A lone tryptophan stands out in the helical site considered here, among small, polar and charged side chains and a few other hydrophobic ones. The site belongs to a coiled coil domain-containing protein from Anaerolineae, and the binder is an antibody Fv. All structures are modeled, and every effect on binding is a prediction rather than a measurement.

Target sequence: MTEKEQYQSTVKAHLADWQAQIGQLKARLDKPTTTANTDYEQHFKELTRSLEEIQRKLQQLQRASEIGWEGLKLELDKALIAWRSNFEQIQAEILKTDEPV

Starting design: VH: EVQLQESGPSLVKPSQTLSLTCSVTGDSITGLSWSWIRKFPGNKLEYMGYINYSGGTNYHPSLKSRISITRDTSKNQYYLQLNSVTTEDTATYYCASFDPDVWGAGTTVTVSS VL: DIVLTQSPATLSVTPGDSVSLSCRASQSVGFFLHWYQQKSHESPRLLIKYAETLASGIPSRFSGSGSGTDFTLSINSVETEDFGMYFCQQDYGLPWTFGGGTKLEIK

Numbering runs sequentially along each chain rather than by an antibody convention. At the start, the heavy-chain loops meet target A13, A16, D17 and Q24. Light-chain CDR-L3 spans target Q6 to H14 and reaches K73, while other light-chain residues meet target W18, L80, I81, R84 and E88. Each mutant is made from the best design so far and compared with it, and only improvements are carried forward.

## Light-chain G30S

With light-chain G30S, binding is expected to increase relative to the starting design. The glycine in CDR-L1 has no consistent contact, whereas serine grazes target D77. A small hydroxyl group plausibly suits this acidic neighbor, and it may also help to replace a flexible glycine. The mutation is kept.

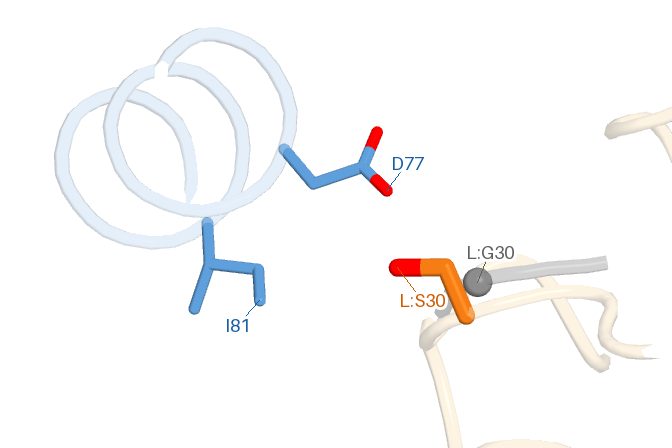
Light-chain G30S, with the old residue in gray, the new side chain in orange, and target D77 and I81 in blue. Throughout, dashed lines are the polar contacts of just the one model drawn; the text counts only contacts that most of the models share.

## Light-chain G93V

In the modeled complex, light-chain G93V binds about as favorably as the best design so far. Glycine lightly touches target T10, and valine instead rests against target Q6. This CDR-L3 position apparently has room for a branched side chain but gains little from it, so glycine stays.

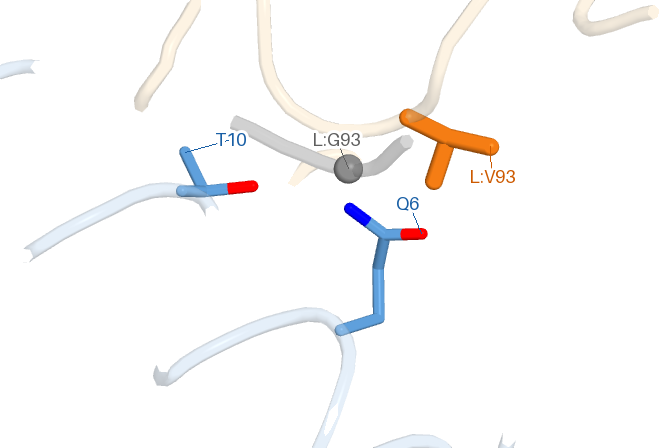
Light-chain G93V with target Q6 and T10.

## Light-chain W96V

Light-chain W96V is predicted to strongly disfavor complex formation. The CDR-L3 tryptophan hydrogen-bonds to target T10 and lies against T10 and A13, but the valine mutant cannot be placed reliably on the target. Valine is probably too short to fill the space that an aromatic ring occupies over these small residues.

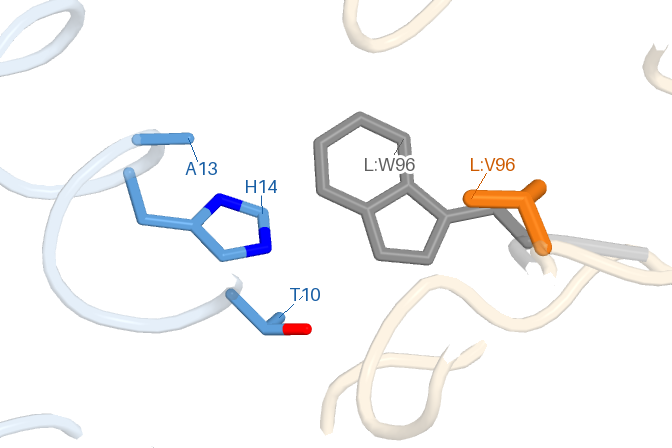
Light-chain W96V with target T10, A13 and H14.

## Light-chain Y92K

The light-chain Y92K mutant is expected to bind much less strongly. In CDR-L3, the tyrosine covers target Y7, K73 and D77 and hydrogen-bonds to D77, while also making a backbone hydrogen bond with target T10. No dependable arrangement emerges with lysine. Although it could in principle pair with D77, it lacks the broad ring and may be repelled by K73.

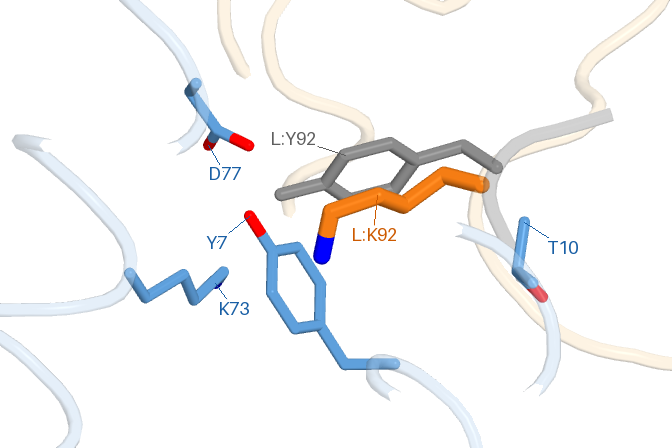
Light-chain Y92K with target Y7, T10, K73 and D77.

## Light-chain S30M and T53A

Once light-chain S30M and T53A are introduced together, binding is expected to decrease. The serine only brushes target D77, as the CDR-L2 threonine does target E88, and the mutant's position on the target is uncertain. Both mutations remove a hydroxyl beside an acidic residue, which may be unfavorable, but their effects cannot be separated.

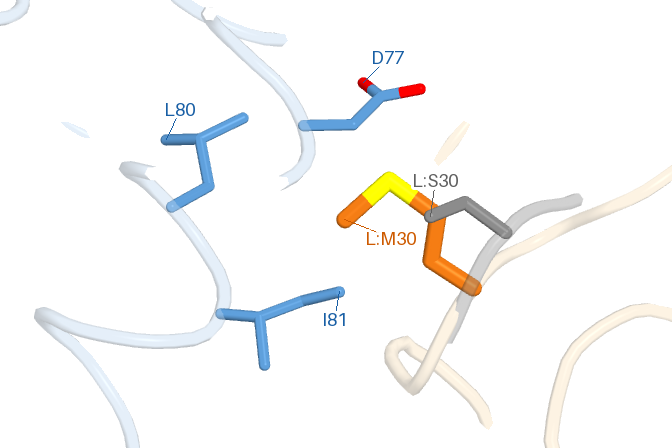
Light-chain S30M with target D77, L80 and I81.

## Heavy-chain L32F

In models of the complex, heavy-chain L32F binds less favorably than the best design so far. Leucine and phenylalanine at this CDR-H1 position both lie against target Q24, so the contacts do not explain the loss. The rigid ring may simply fit this polar surface less well.

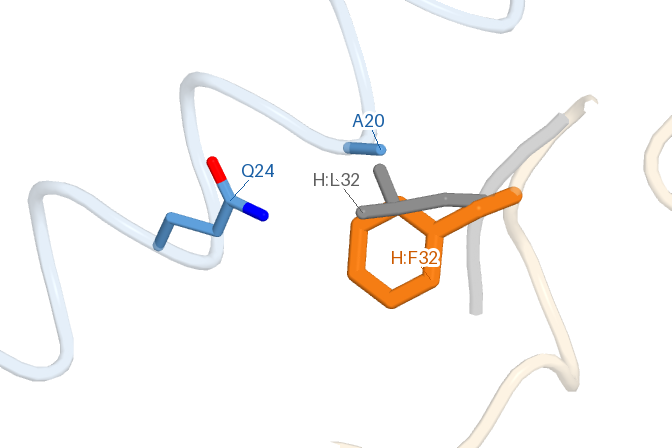
Heavy-chain L32F with target A20 and Q24, the old binder superimposed on the new pose.

## Heavy-chain F98Q and light-chain Y50N

Together, heavy-chain F98Q and light-chain Y50N are predicted to disfavor complex formation greatly. The CDR-H3 phenylalanine sits on target A13 and D17, and the CDR-L2 tyrosine on target W18 and R84. With both rings replaced by smaller amides, no convincing complex results. Lost aromatic packing is a reasonable explanation, though either mutation could account for most of it.

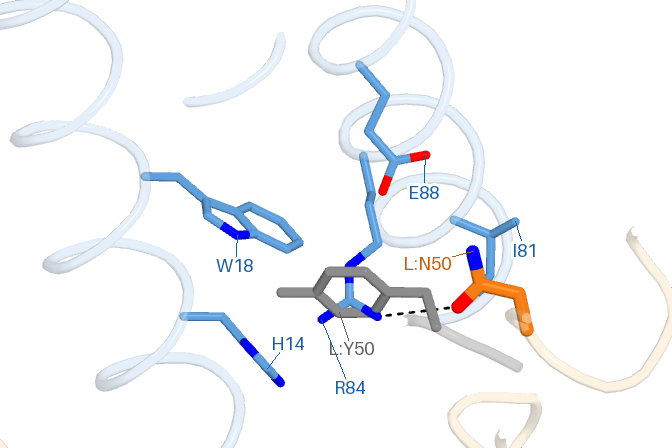
Light-chain Y50N with target H14, W18, I81, R84 and E88.

## Light-chain F31L and W96F

The mutant combining light-chain F31L and W96F is predicted to bind more strongly. In CDR-L1, leucine keeps the contact with target I81 but gives up L80. In CDR-L3, phenylalanine lacks the tryptophan's hydrogen bond and only skims target T10 and H14.

Nearby, light-chain L94 gains packing against target S9 and T10 and a backbone hydrogen bond with T10. Light-chain Y92 loses its own backbone bond to that threonine, and light-chain F32 no longer lies against target H14. A smaller ring at position 96 may let the loop resettle while still filling space that valine cannot, but neither mutation can be credited alone. Both are carried forward alongside G30S.

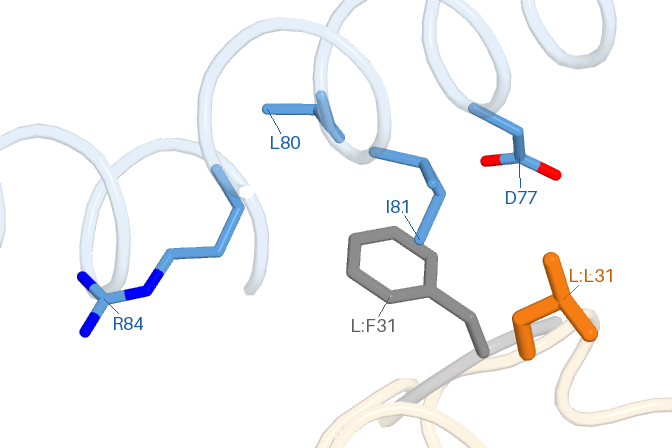
Light-chain F31L with target D77, L80, I81 and R84.

## Light-chain L94A

With light-chain L94A, binding is expected to fall sharply. Alanine preserves the backbone hydrogen bond with target Q6, but loses the one with T10 and the packing against S9 and T10. Farther away, heavy-chain D27 loses a hydrogen bond to target Q24, while light-chain F32 regains target H14. The leucine side chain seems to seat CDR-L3 against the helix.

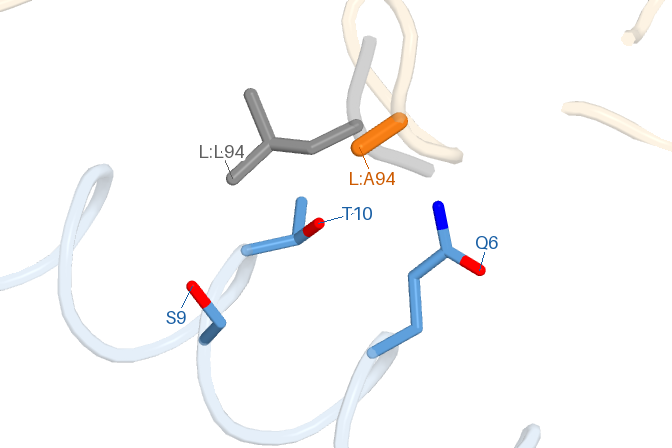
Light-chain L94A with target Q6, S9 and T10.

## Light-chain D91Y

When modeled with the target, light-chain D91Y binds far less favorably than the best design so far. The CDR-L3 aspartate nestles against target H14 and makes a backbone hydrogen bond with it. The tyrosine mutant has no trustworthy placement, perhaps because the ring crowds the histidine, because the carboxylate is gone, or both.

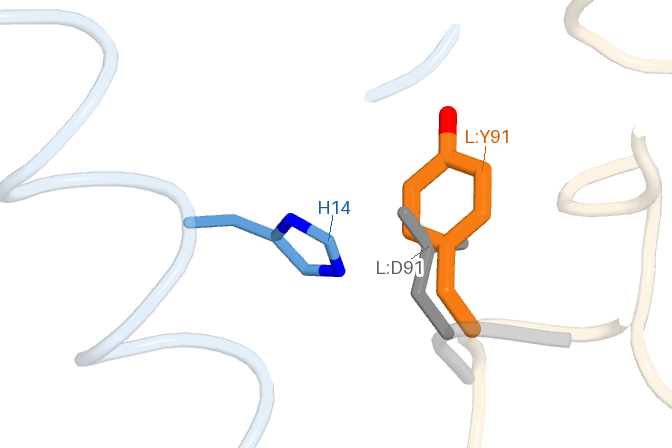
Light-chain D91Y with target H14.

## Light-chain D91G

Light-chain D91G is computed to disfavor complex formation by a wide margin. The backbone hydrogen bond with target H14 survives, but the packing against it disappears. That bond alone therefore appears insufficient. Glycine cannot crowd the site, which suggests that the aspartate side chain itself contributes, possibly also by steadying the loop.

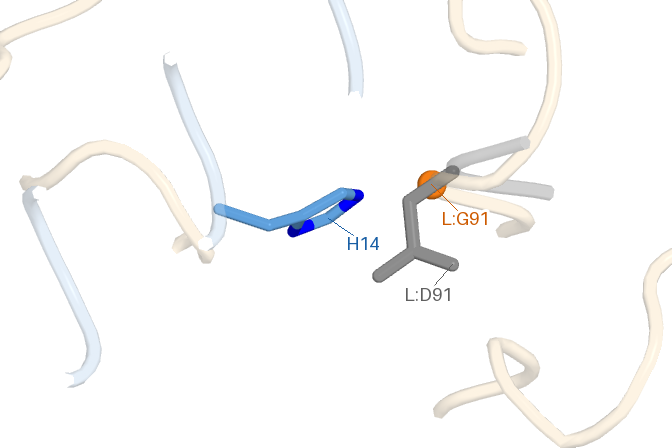
Light-chain D91G with target H14.

## Heavy-chain Y50V

The heavy-chain Y50V mutant is expected to bind less strongly. This CDR-H2 tyrosine makes only glancing contact with target A13, and valine makes no lasting contact at all. So small a difference hardly explains the outcome, although the ring may also support neighboring loops.

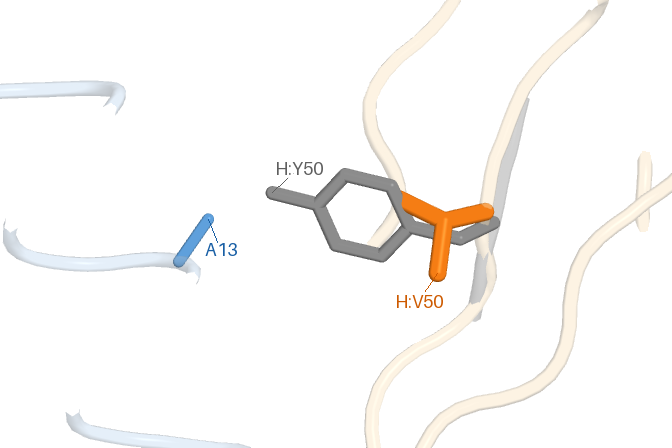
Heavy-chain Y50V with target A13.

## Light-chain L94Y

Once light-chain L94Y is introduced, predicted binding decreases greatly. Tyrosine merely grazes target Q6 and T10, without the leucine's backbone hydrogen bonds or its close fit against S9 and T10. Taken with the alanine mutant, this suggests that the position needs a side chain of intermediate size to hold the backbone near the helix.

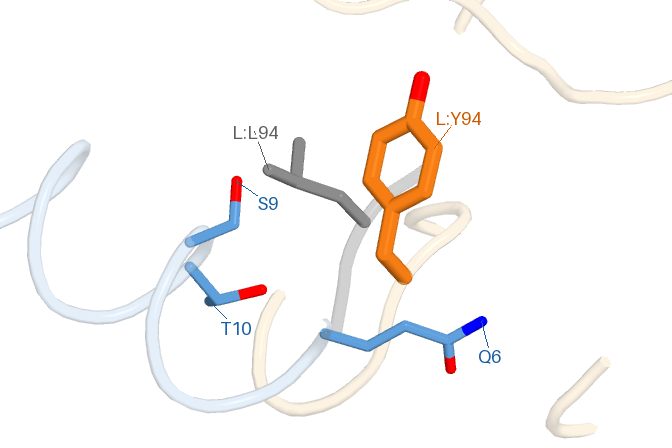
Light-chain L94Y with target Q6, S9 and T10.

## Light-chain D91P

In the computed complex, light-chain D91P binds less favorably than the best design so far. Proline retains both the packing and the backbone hydrogen bond with target H14, which may be why it costs less than tyrosine or glycine. However, it removes a negative charge, and light-chain K49 in the framework now approaches target R84, another positive residue. Aspartate remains in place.

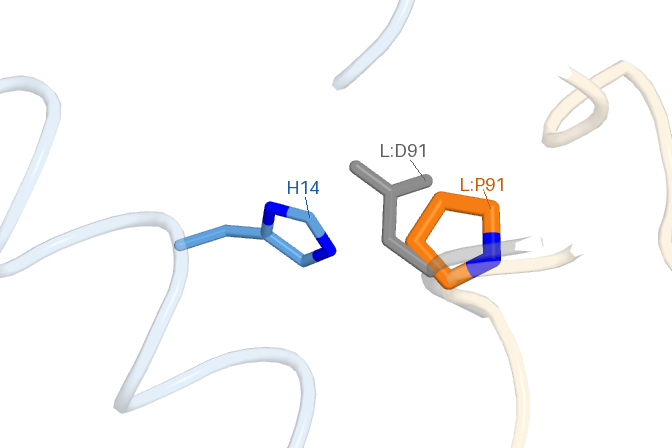
Light-chain D91P with target H14.

## Heavy-chain L32T

Heavy-chain L32T is predicted to disfavor complex formation. In the best design so far, leucine lies across target A20, Q21 and Q24, whereas the shorter threonine only just reaches target D17, A20 and Q24. Heavy-chain D99 gains a hydrogen bond to target Q21 and light-chain F32 meets target H14. Against this, light-chain L94 loses its hold on target S9 and T10, and light-chain K49 nears target R84. Insufficient reach may thus unsettle the wider interface.

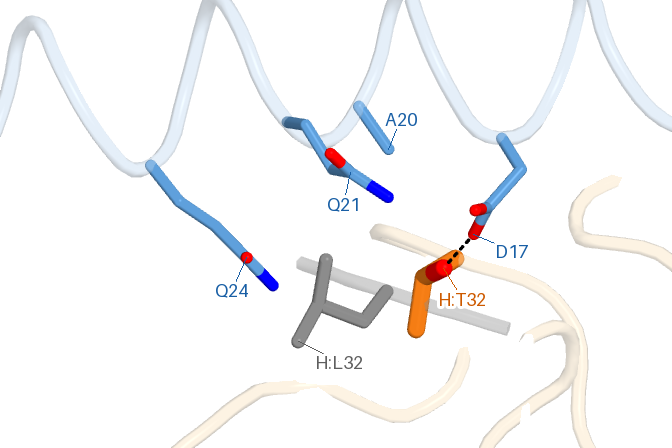
Heavy-chain L32T with target D17, A20, Q21 and Q24.

## Heavy-chain P100G and light-chain G93V

The mutant carrying heavy-chain P100G and light-chain G93V is expected to bind less strongly. Little changes locally: the CDR-H3 position has no stable target contact either way, and light-chain position 93 still brushes target T10. Elsewhere, the shifts resemble those of heavy-chain L32T, including the lost contacts of light-chain L94, and light-chain K49 also stops packing against target E88. Because G93V alone is roughly neutral, a loosened CDR-H3 is the likelier cause, although that comparison comes from an earlier design.

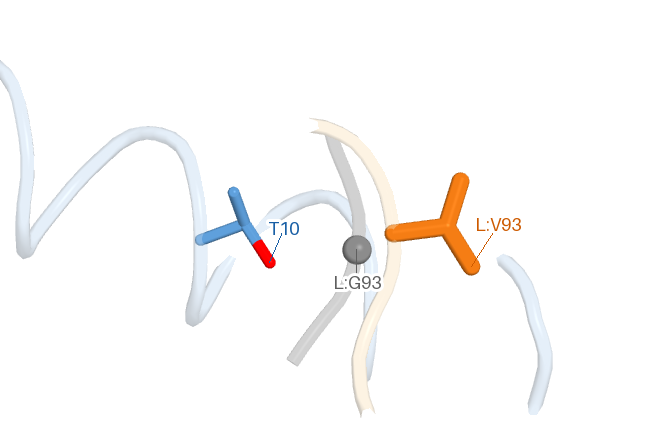
Light-chain G93V with target T10.

## Heavy-chain L32R

With heavy-chain L32R, binding is expected to increase greatly. Where leucine offers only packing against target A20, Q21 and Q24, arginine lies along Q21 and forms a salt bridge with target D17. Heavy-chain G31 gains a backbone-to-backbone hydrogen bond with target Q21, while target D77 gains a hydrogen bond from light-chain S30 and packing from light-chain F32.

Arginine combines reach with a complementary charge, which leucine, phenylalanine and threonine cannot offer. This apparently outweighs its proximity to the positive target R84, and the mutation is kept.

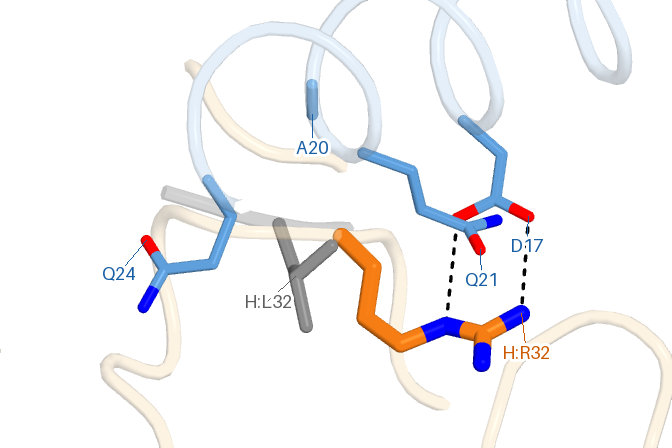
Heavy-chain L32R with target D17, A20, Q21 and Q24.

## What the target asks of a binder

The best design overall carries heavy-chain L32R and light-chain G30S, F31L and W96F. Its predicted binding is far better than that of the start, and its interface is modeled with confidence.

Final design: VH: EVQLQESGPSLVKPSQTLSLTCSVTGDSITGRSWSWIRKFPGNKLEYMGYINYSGGTNYHPSLKSRISITRDTSKNQYYLQLNSVTTEDTATYYCASFDPDVWGAGTTVTVSS VL: DIVLTQSPATLSVTPGDSVSLSCRASQSVSLFLHWYQQKSHESPRLLIKYAETLASGIPSRFSGSGSGTDFTLSINSVETEDFGMYFCQQDYGLPFTFGGGTKLEIK

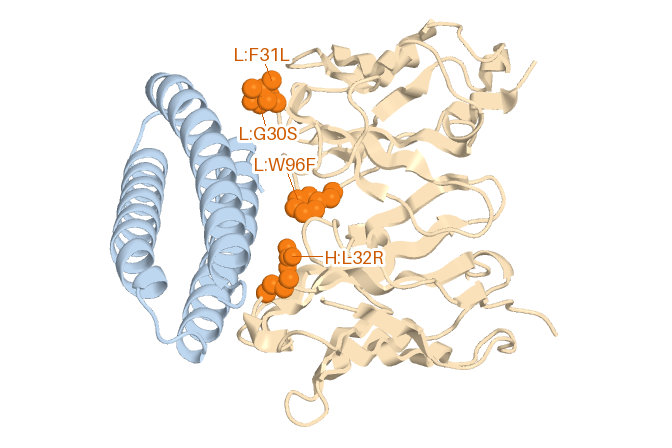
The whole final complex, with the target in pale blue, the binder in pale orange and the side chains that differ from the start as orange spheres.

The predictions favor polar or oppositely charged partners for the target's acidic residues: arginine at heavy-chain 32 for target D17, and serine at light-chain 30 with tyrosine at light-chain 92 for target D77. Salt bridges from heavy-chain D27 to target R28 and from light-chain K49 to target E88 also appear, though neither is tested by mutation.

Along target Q6 to H14, they favor a closely fitted CDR-L3, with aspartate at light-chain 91, leucine at 94 and an aromatic ring at 96. Phenylalanine there is supported only together with light-chain L31, which meets target I81. Tyrosine is preferred to valine at heavy-chain 50, and the rings of heavy-chain F98 and light-chain Y50 appear important, at least as a pair.

The predictions argue against trading these rings for small or flexible side chains, against shrinking or enlarging light-chain 91 and 94, and against short or bulky neutral residues at heavy-chain 32, where a long, positively charged side chain is favored.